Nanobody variants against a Weeksellaceae DUF6876 domain-containing protein

The starting design was a 115-residue nanobody, modelled against a helical face of a DUF6876 domain-containing protein from Weeksellaceae and a neighbouring strand. Every structure and binding effect described here was computed, not measured.

Target sequence: MRITDGVKAVADEEKCYWFLDAIVSYQFEEKFKNQEFQVWKIQRIEETKFKLSATNGNKKILVTQDIEYSDFFFSEFTIWKEGGVLLLPSEH

Starting nanobody: EVQLVESGGGLVQTGDSLRLSCAASGSGTRFTNMAWFRQAPGKQRELVARVILPNGTSYADFAKVRFTISRDTAKQTVYLQMSSLRPEDTAVYYCAVVLLAPYYWGQGTQVTVSS

The two are predicted to dock like this:
Amino acid sequence: MRITDGVKAVADEEKCYWFLDAIVSYQFEEKFKNQEFQVWKIQRIEETKFKLSATNGNKKILVTQDIEYSDFFFSEFTIWKEGGVLLLPSEH
Amino acid sequence: EVQLVESGGGLVQTGDSLRLSCAASGSGTRFTNMAWFRQAPGKQRELVARVILPNGTSYADFAKVRFTISRDTAKQTVYLQMSSLRPEDTAVYYCAVVLLAPYYWGQGTQVTVSS
């Protein structure tokens, strides 16, 4: 799995490499193996609690997972996976 | 270098419980995403459960009711508590640290469930 300079910059600043690692770990599941395009998000649901989710870009939800604690600064962060690359939506 | 050492496997009877342990050690890497996988004979390796700092857990469908993953961050150790074991749970269970690259895998521990 490769990441863009933009994804790396956010991961370094926000210390959110765990999110990238989670994306990679889910690729072992069968429902992700034929999904060439994936939209991954973390979204704040409380002060320190987040929801991690993935869709296929056509509003089909592939996974949701509660994250009990993160000090991530923003209320939302979106990463796209196109093939073997993680990128920001703005980098498309 | 990263080392993953699984323990706690063995031969058990249907309905038994078993606790697997995975001790992780090494420097120069993050241990934020650790997981258990299993591989039965003739099948592909499949995810059982994962734990993601900050304290997220997720399970494969077959595991969500009967298995519990937990973590002792101070010891860098991940556990898989398996209960109500069935013959179809027979497999080699692997611990993993999942990173962008590389993945680190343990050598596995055999779990065999007899009827």

Numbering is sequential along each chain, not by an antibody scheme. In CDR1, R30 and N33 met target D21. In CDR2, R50 bonded to target S25, Y26 and E29, while I52 and T57 reached target Q65 on the strand. V98, L100 and Y103 of CDR3 lay along the target surface from I3 and Y17 to F28, and framework residues F37, L47 and W105 covered target F28 and E29.

Each variant was made from, and compared with, the best design up to that point, called the parent sequence. All edits were to the nanobody.

1. S58I replaced a CDR2 serine that only grazed target Y26 and Q65. The result was a large predicted loss, and the edit was dropped. No reliable bound structure emerged. A branched, nonpolar side chain may have fitted poorly beside Q65, though the serine's faint contacts explained little.

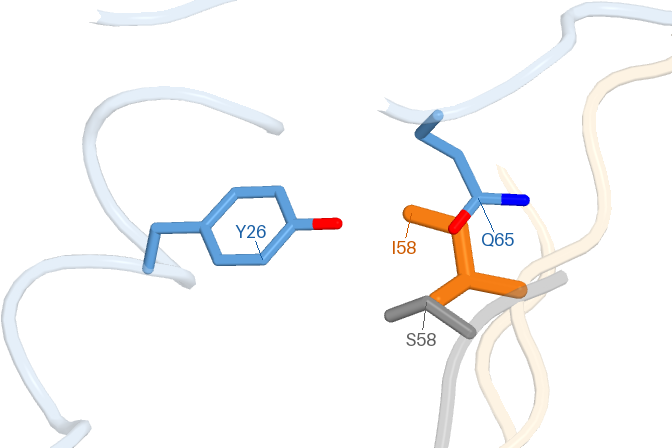
S58I beside target Y26 and Q65, with the old side chain gray, the new one orange and target residues blue. These views use one predicted model apiece and draw its polar contacts as dashes; the text follows the consensus of the predictions, so the two can differ.

2. R50G+L100F changed the CDR2 arginine that bonded to target S25, Y26 and E29, and the CDR3 leucine that rested on target I3, Y17 and L20. A large predicted loss left the parent sequence unchanged. The complex could not be modelled with confidence. Glycine can make none of arginine's side-chain bonds, a plausible cause, but neither edit was tested alone.

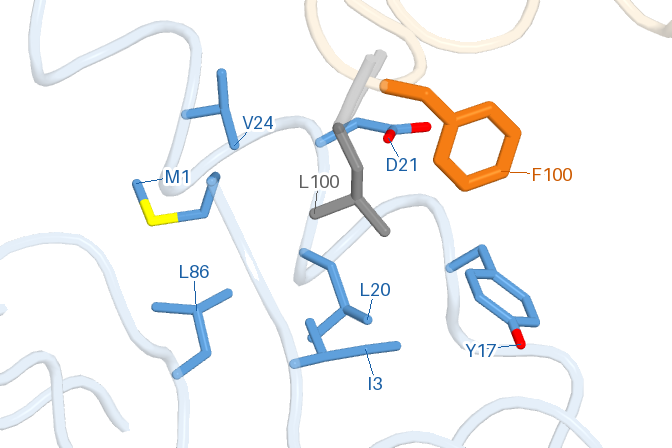
L100F overlaid on the parent's pose, near target I3, Y17 and L20.

3. V98I lengthened a CDR3 side chain that sat against target V24 and S25. This gave a predicted gain and was carried forward. Isoleucine kept those contacts and reached target F28, so its extra carbon probably filled the nonpolar patch more completely.

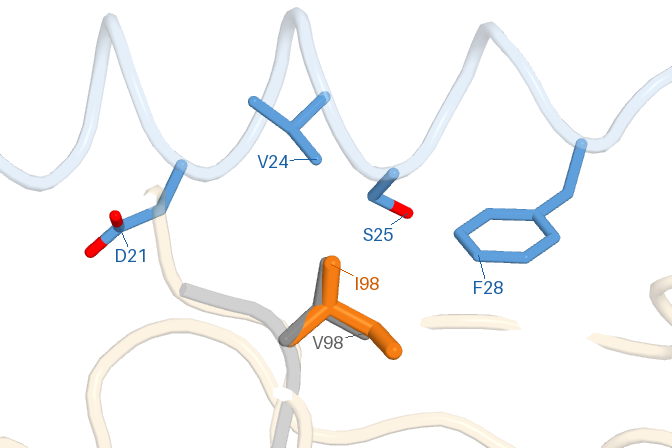
V98I with target V24, S25 and F28.

4. L99A shortened a CDR3 residue in marginal contact with target D21 and V24. It was a predicted gain and entered the parent sequence. Alanine touched the same residues just as lightly, and R50 lost its packing on target S25, so the contacts did not explain the improvement.

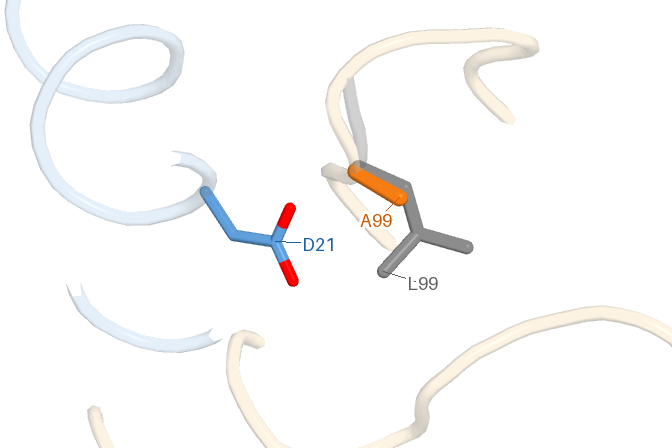
L99A near target D21.

5. R30P+L100R+Y103A altered CDR1 and CDR3 together. R30 had lain against target Y17 and formed a salt bridge with D21. L100 had covered target I3, Y17 and L20, and Y103 had covered target V24 and F28. The combination was a predicted loss and was set aside. Proline made no lasting contact, R100 retained only a backbone hydrogen bond to target D21, and A103 touched only target F28. The thinner interface probably mattered, but no single edit could be blamed.

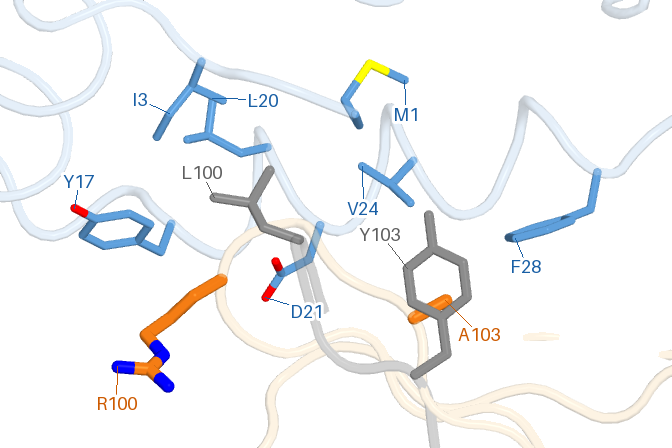
L100R and Y103A with target I3, Y17, L20, V24 and F28.

6. I98K+L100I edited the CDR3 residues over target V24, S25 and F28 and over target I3, Y17 and L20, respectively. Neither edit was kept, following a large predicted loss. The binding pose was uncertain. Burying lysine's charge on a nonpolar patch may have been costly, although its effect was not separated from that of L100I.

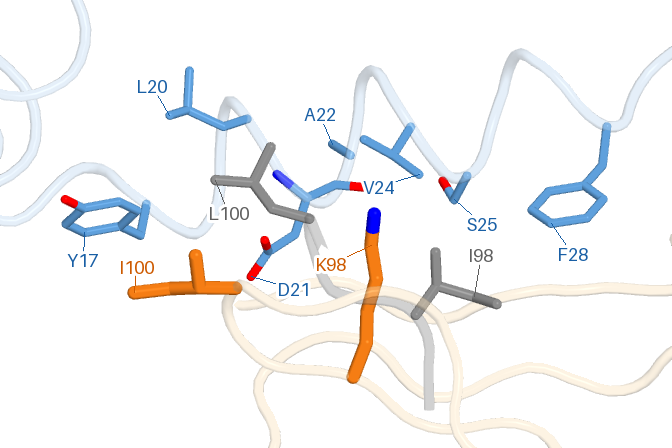
I98K and L100I overlaid on the parent's pose, near target Y17, L20, V24 and F28.

7. R30P+N33V replaced CDR1's salt-bridging arginine at target D21 and an asparagine hydrogen-bonded to target S25 and the D21 backbone. Predicted binding was essentially unchanged, and the parent sequence stood. Proline again lacked a stable contact, while valine packed against target D21. Binder T32 picked up a hydrogen bond to D21, which may have offset the bonds given up.

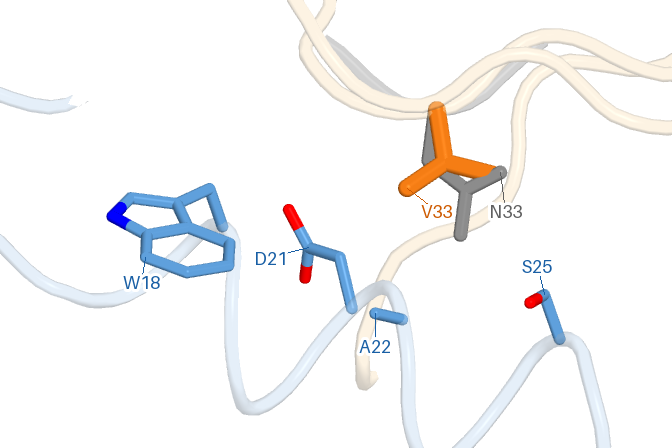
N33V with target W18, D21, A22 and S25.

8. R30H+L100M exchanged the CDR1 arginine on target Y17 and D21 and the CDR3 leucine on target I3, Y17 and L20. The pair produced a large predicted loss and was discarded. With no dependable structure, the cause remained unclear. Losing the salt bridge seemed an insufficient explanation, since variant 7 had tolerated that.

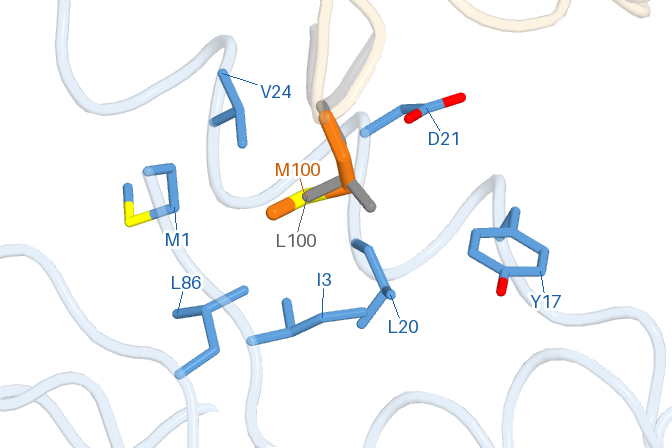
L100M among target I3, Y17, L20 and D21.

9. G56S+Y103A added a side chain to a CDR2 glycine whose backbone bonded to target Q65, and trimmed the CDR3 tyrosine on target V24 and F28. Both edits were adopted after a predicted gain. Serine kept the backbone bond, packed against target I67 and hydrogen-bonded to the backbone of target E68. Alanine still touched target F28. A better hold on the strand was a likely contributor, though the edits were not separated.

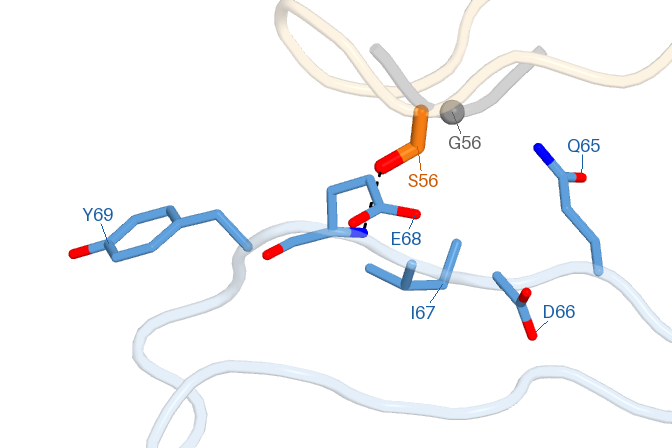
G56S along target Q65, I67 and E68.

10. S56H+A103P changed that CDR2 serine, which held target Q65, I67 and E68, and the CDR3 alanine on target F28. A large predicted loss followed, so the parent sequence was retained. Histidine only packed against target Q65, proline scarcely reached target F28, and framework W105 lost contact with F28 too. Histidine's bulk or proline's rigid backbone could have shifted the nanobody.

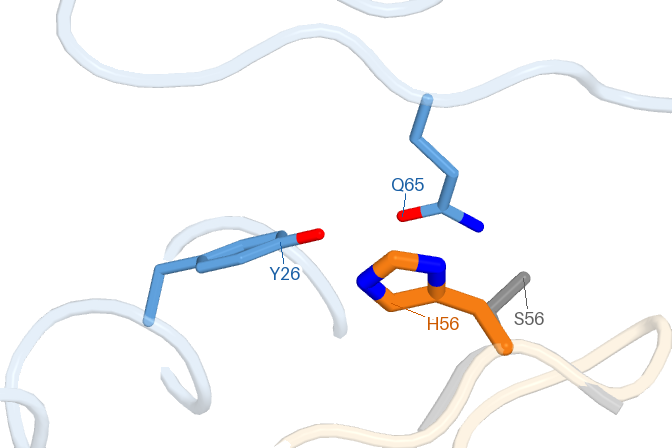
S56H near target Y26 and Q65, with the parent overlaid on the variant's pose.

11. R50F put an aromatic ring in place of the CDR2 arginine that hydrogen-bonded to target S25 and Y26 and paired with target E29. It was rejected as a large predicted loss. Phenylalanine lay against S25 and Y26 but supplied neither charge nor hydrogen bonds, which packing apparently could not replace. Binder S56 also lost its contacts with target Q65, I67 and E68.

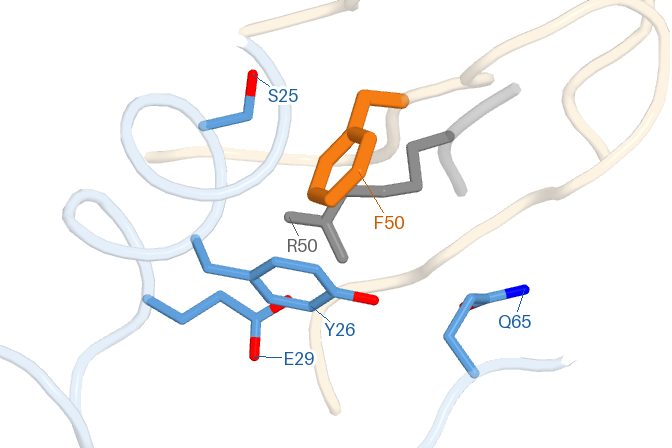
R50F with target S25, Y26 and E29.

12. T32N+N33V edited adjacent CDR1 residues. T32 had brushed target W18 and D21, and N33 had packed on target D21 and bonded to its backbone. The variant showed a predicted gain and became the parent sequence. N32 packed against target W18 and hydrogen-bonded to D21, while V33 covered target D21 and A22. The pair seemed to divide the work well, with an amide for the aspartate and a small hydrophobe beside the alanine.

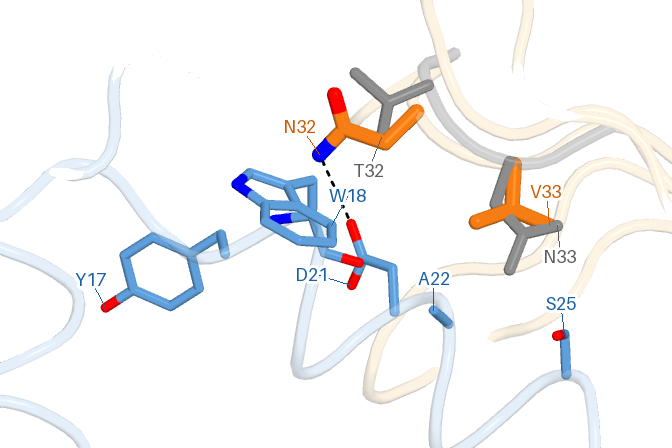
T32N and N33V with target W18, D21 and A22.

13. R50V substituted a short, branched residue for the CDR2 arginine bonded to target S25, Y26 and E29. The predicted loss was large, and arginine stayed. No convincing pose was found. As with phenylalanine, the likely problem was the absence of a polar partner for these target residues.

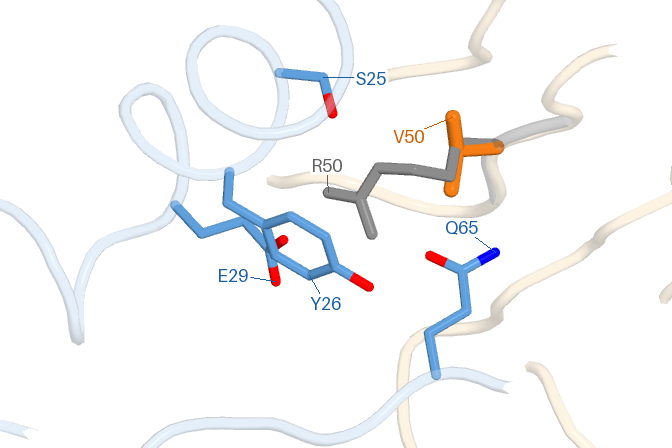
R50V overlaid on the parent's pose, near target S25, Y26 and E29.

14. A101L enlarged a CDR3 residue that had no consistent contact with the target. It made no appreciable predicted difference and was not taken forward. Leucine merely skimmed target M1, probably burying too little surface to matter.

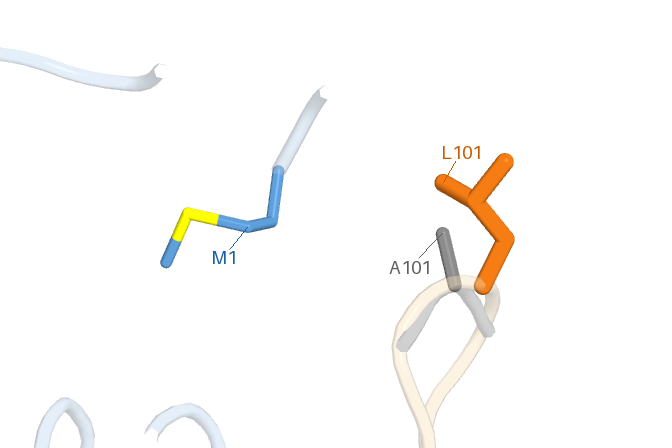
A101L near target M1.

15. R50M placed a long, flexible, uncharged side chain at the CDR2 position bonded to target S25, Y26 and E29. This was a large predicted loss, and the parent sequence remained. Methionine packed against S25 and Y26 without the polar bonds, and binder S56 and S58 lost contacts with target Q65. Length alone seemed no substitute for arginine's charged tip.

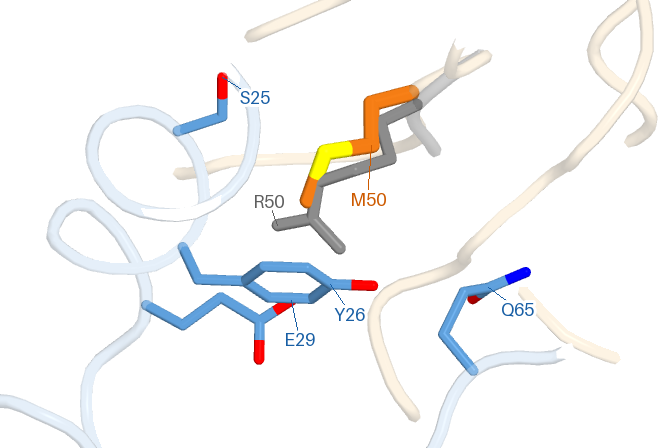
R50M with target S25, Y26, E29 and Q65.

16. L100D replaced the CDR3 leucine, which by then lay on target M1, I3 and L20 and bonded through its backbone to target D21. The prediction was about level with the parent sequence, which was kept. Aspartate preserved the backbone bond but gave up the packing and put a negative charge near D21. That tolerance suggested the leucine side chain had been contributing little.

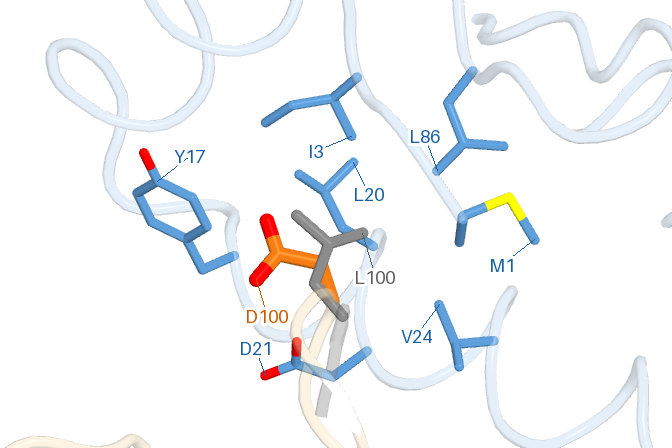
L100D among target M1, I3, L20 and D21.

17. V33Y introduced a large aromatic residue where the CDR1 valine met target D21 and A22. A large predicted loss ruled it out. Tyrosine rested on target S25 instead, and binder R50 lost its hydrogen bonds to target S25 and Y26. The ring probably crowded the arginine, which the smaller asparagine and valine had left room for.

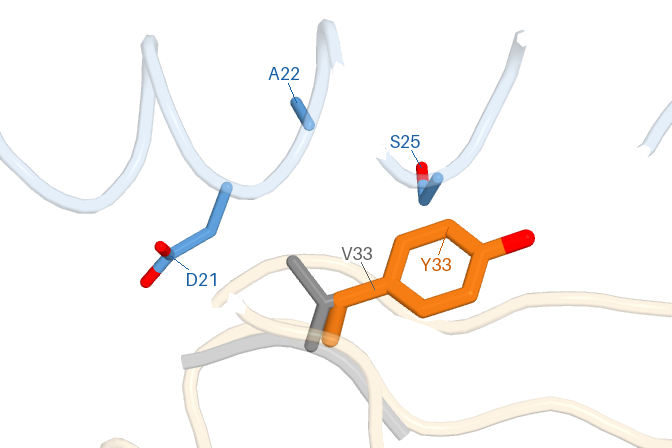
V33Y with target D21, A22 and S25.

18. P54E+L100R+A101L changed a CDR2 proline on target Y69, the CDR3 leucine on target M1, I3 and L20, and the unengaged alanine beside it. Together they brought a predicted gain and were carried forward. R100 formed a salt bridge with target D12 and both packed against and hydrogen-bonded to target Y17. L101 took over target I3 and L20, and the backbone at both positions bonded to target D21. E54 had no persistent contact, and binder R30 left target Y17 and D21. Since A101L alone had been neutral and L100R had been part of a predicted loss, the two may have worked as a pair, though a role for P54E was not excluded.

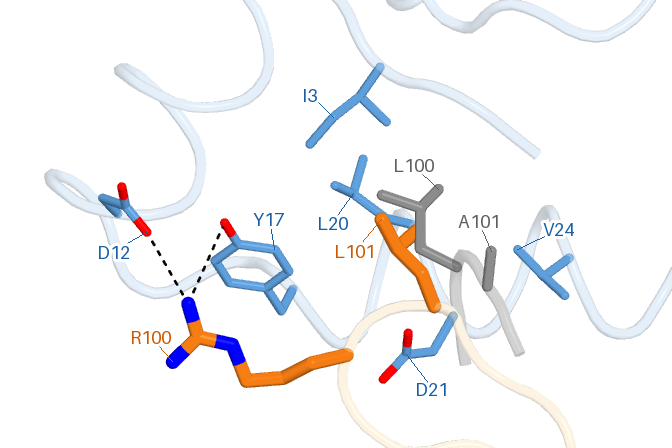
L100R and A101L with target I3, D12, Y17 and L20, with the parent overlaid on the variant's pose.

19. S58P replaced the CDR2 serine, by then hydrogen-bonded to target Q65. The outcome was a predicted loss, and serine was retained. Proline only packed against Q65, and binder I52 and T57 lost their contacts with it. Removing the hydroxyl and constraining the backbone probably loosened CDR2 from the strand.

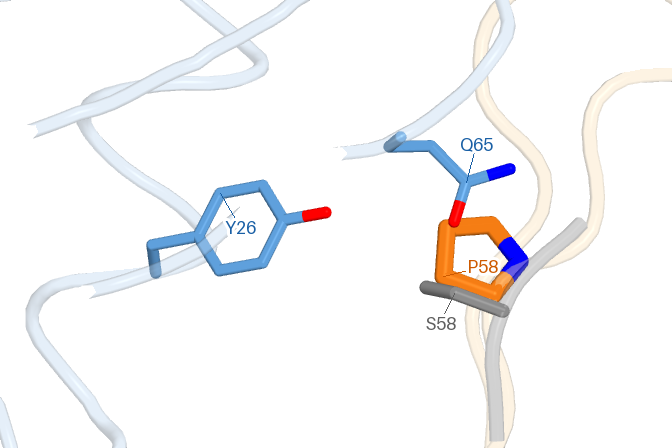
S58P beside target Y26 and Q65.

The best design overall was variant 18, carrying T32N+N33V+P54E+G56S+V98I+L99A+L100R+A101L+Y103A. It showed a large predicted gain over the start, with a confidently modelled interface.

Final nanobody: EVQLVESGGGLVQTGDSLRLSCAASGSGTRFNVMAWFRQAPGKQRELVARVILENSTSYADFAKVRFTISRDTAKQTVYLQMSSLRPEDTAVYYCAVIARLPAYWGQGTQVTVSS

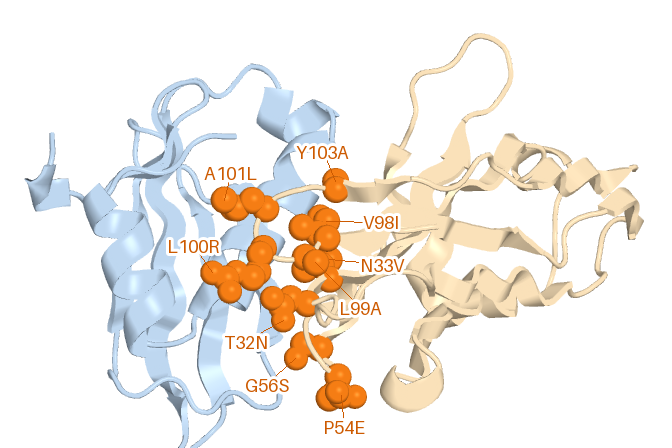
The final complex, with the target pale blue, the nanobody pale orange and side chains that differ from the start as orange spheres.

Against this target, the predictions most clearly favored arginine at binder position 50, supplying hydrogen bonds to target S25 and Y26 and a salt bridge to target E29. Every replacement tried there came with a large predicted loss. Around target V24 and F28 they favored nonpolar cover, from isoleucine at 98 alongside framework F37 and W105, with alanine sufficient at 103 and preferred to leucine at 99.

Target D21 was best met by asparagine at 32, a compact valine at 33 and the CDR3 backbone. Nearby, the favored combination placed arginine at 100 toward target D12 and Y17 and leucine at 101 over target I3 and L20. Along target Q65 to E68, small hydrogen-bonding residues were preferred: serine at 56 and 58, flanking the backbone bond from T57.

The predictions argued against uncharged residues at 50, a bulky ring at 33, and isoleucine or proline at 58. Lysine at 98, histidine at 56 and proline at 103 also looked unfavorable, although each was tested only alongside another edit.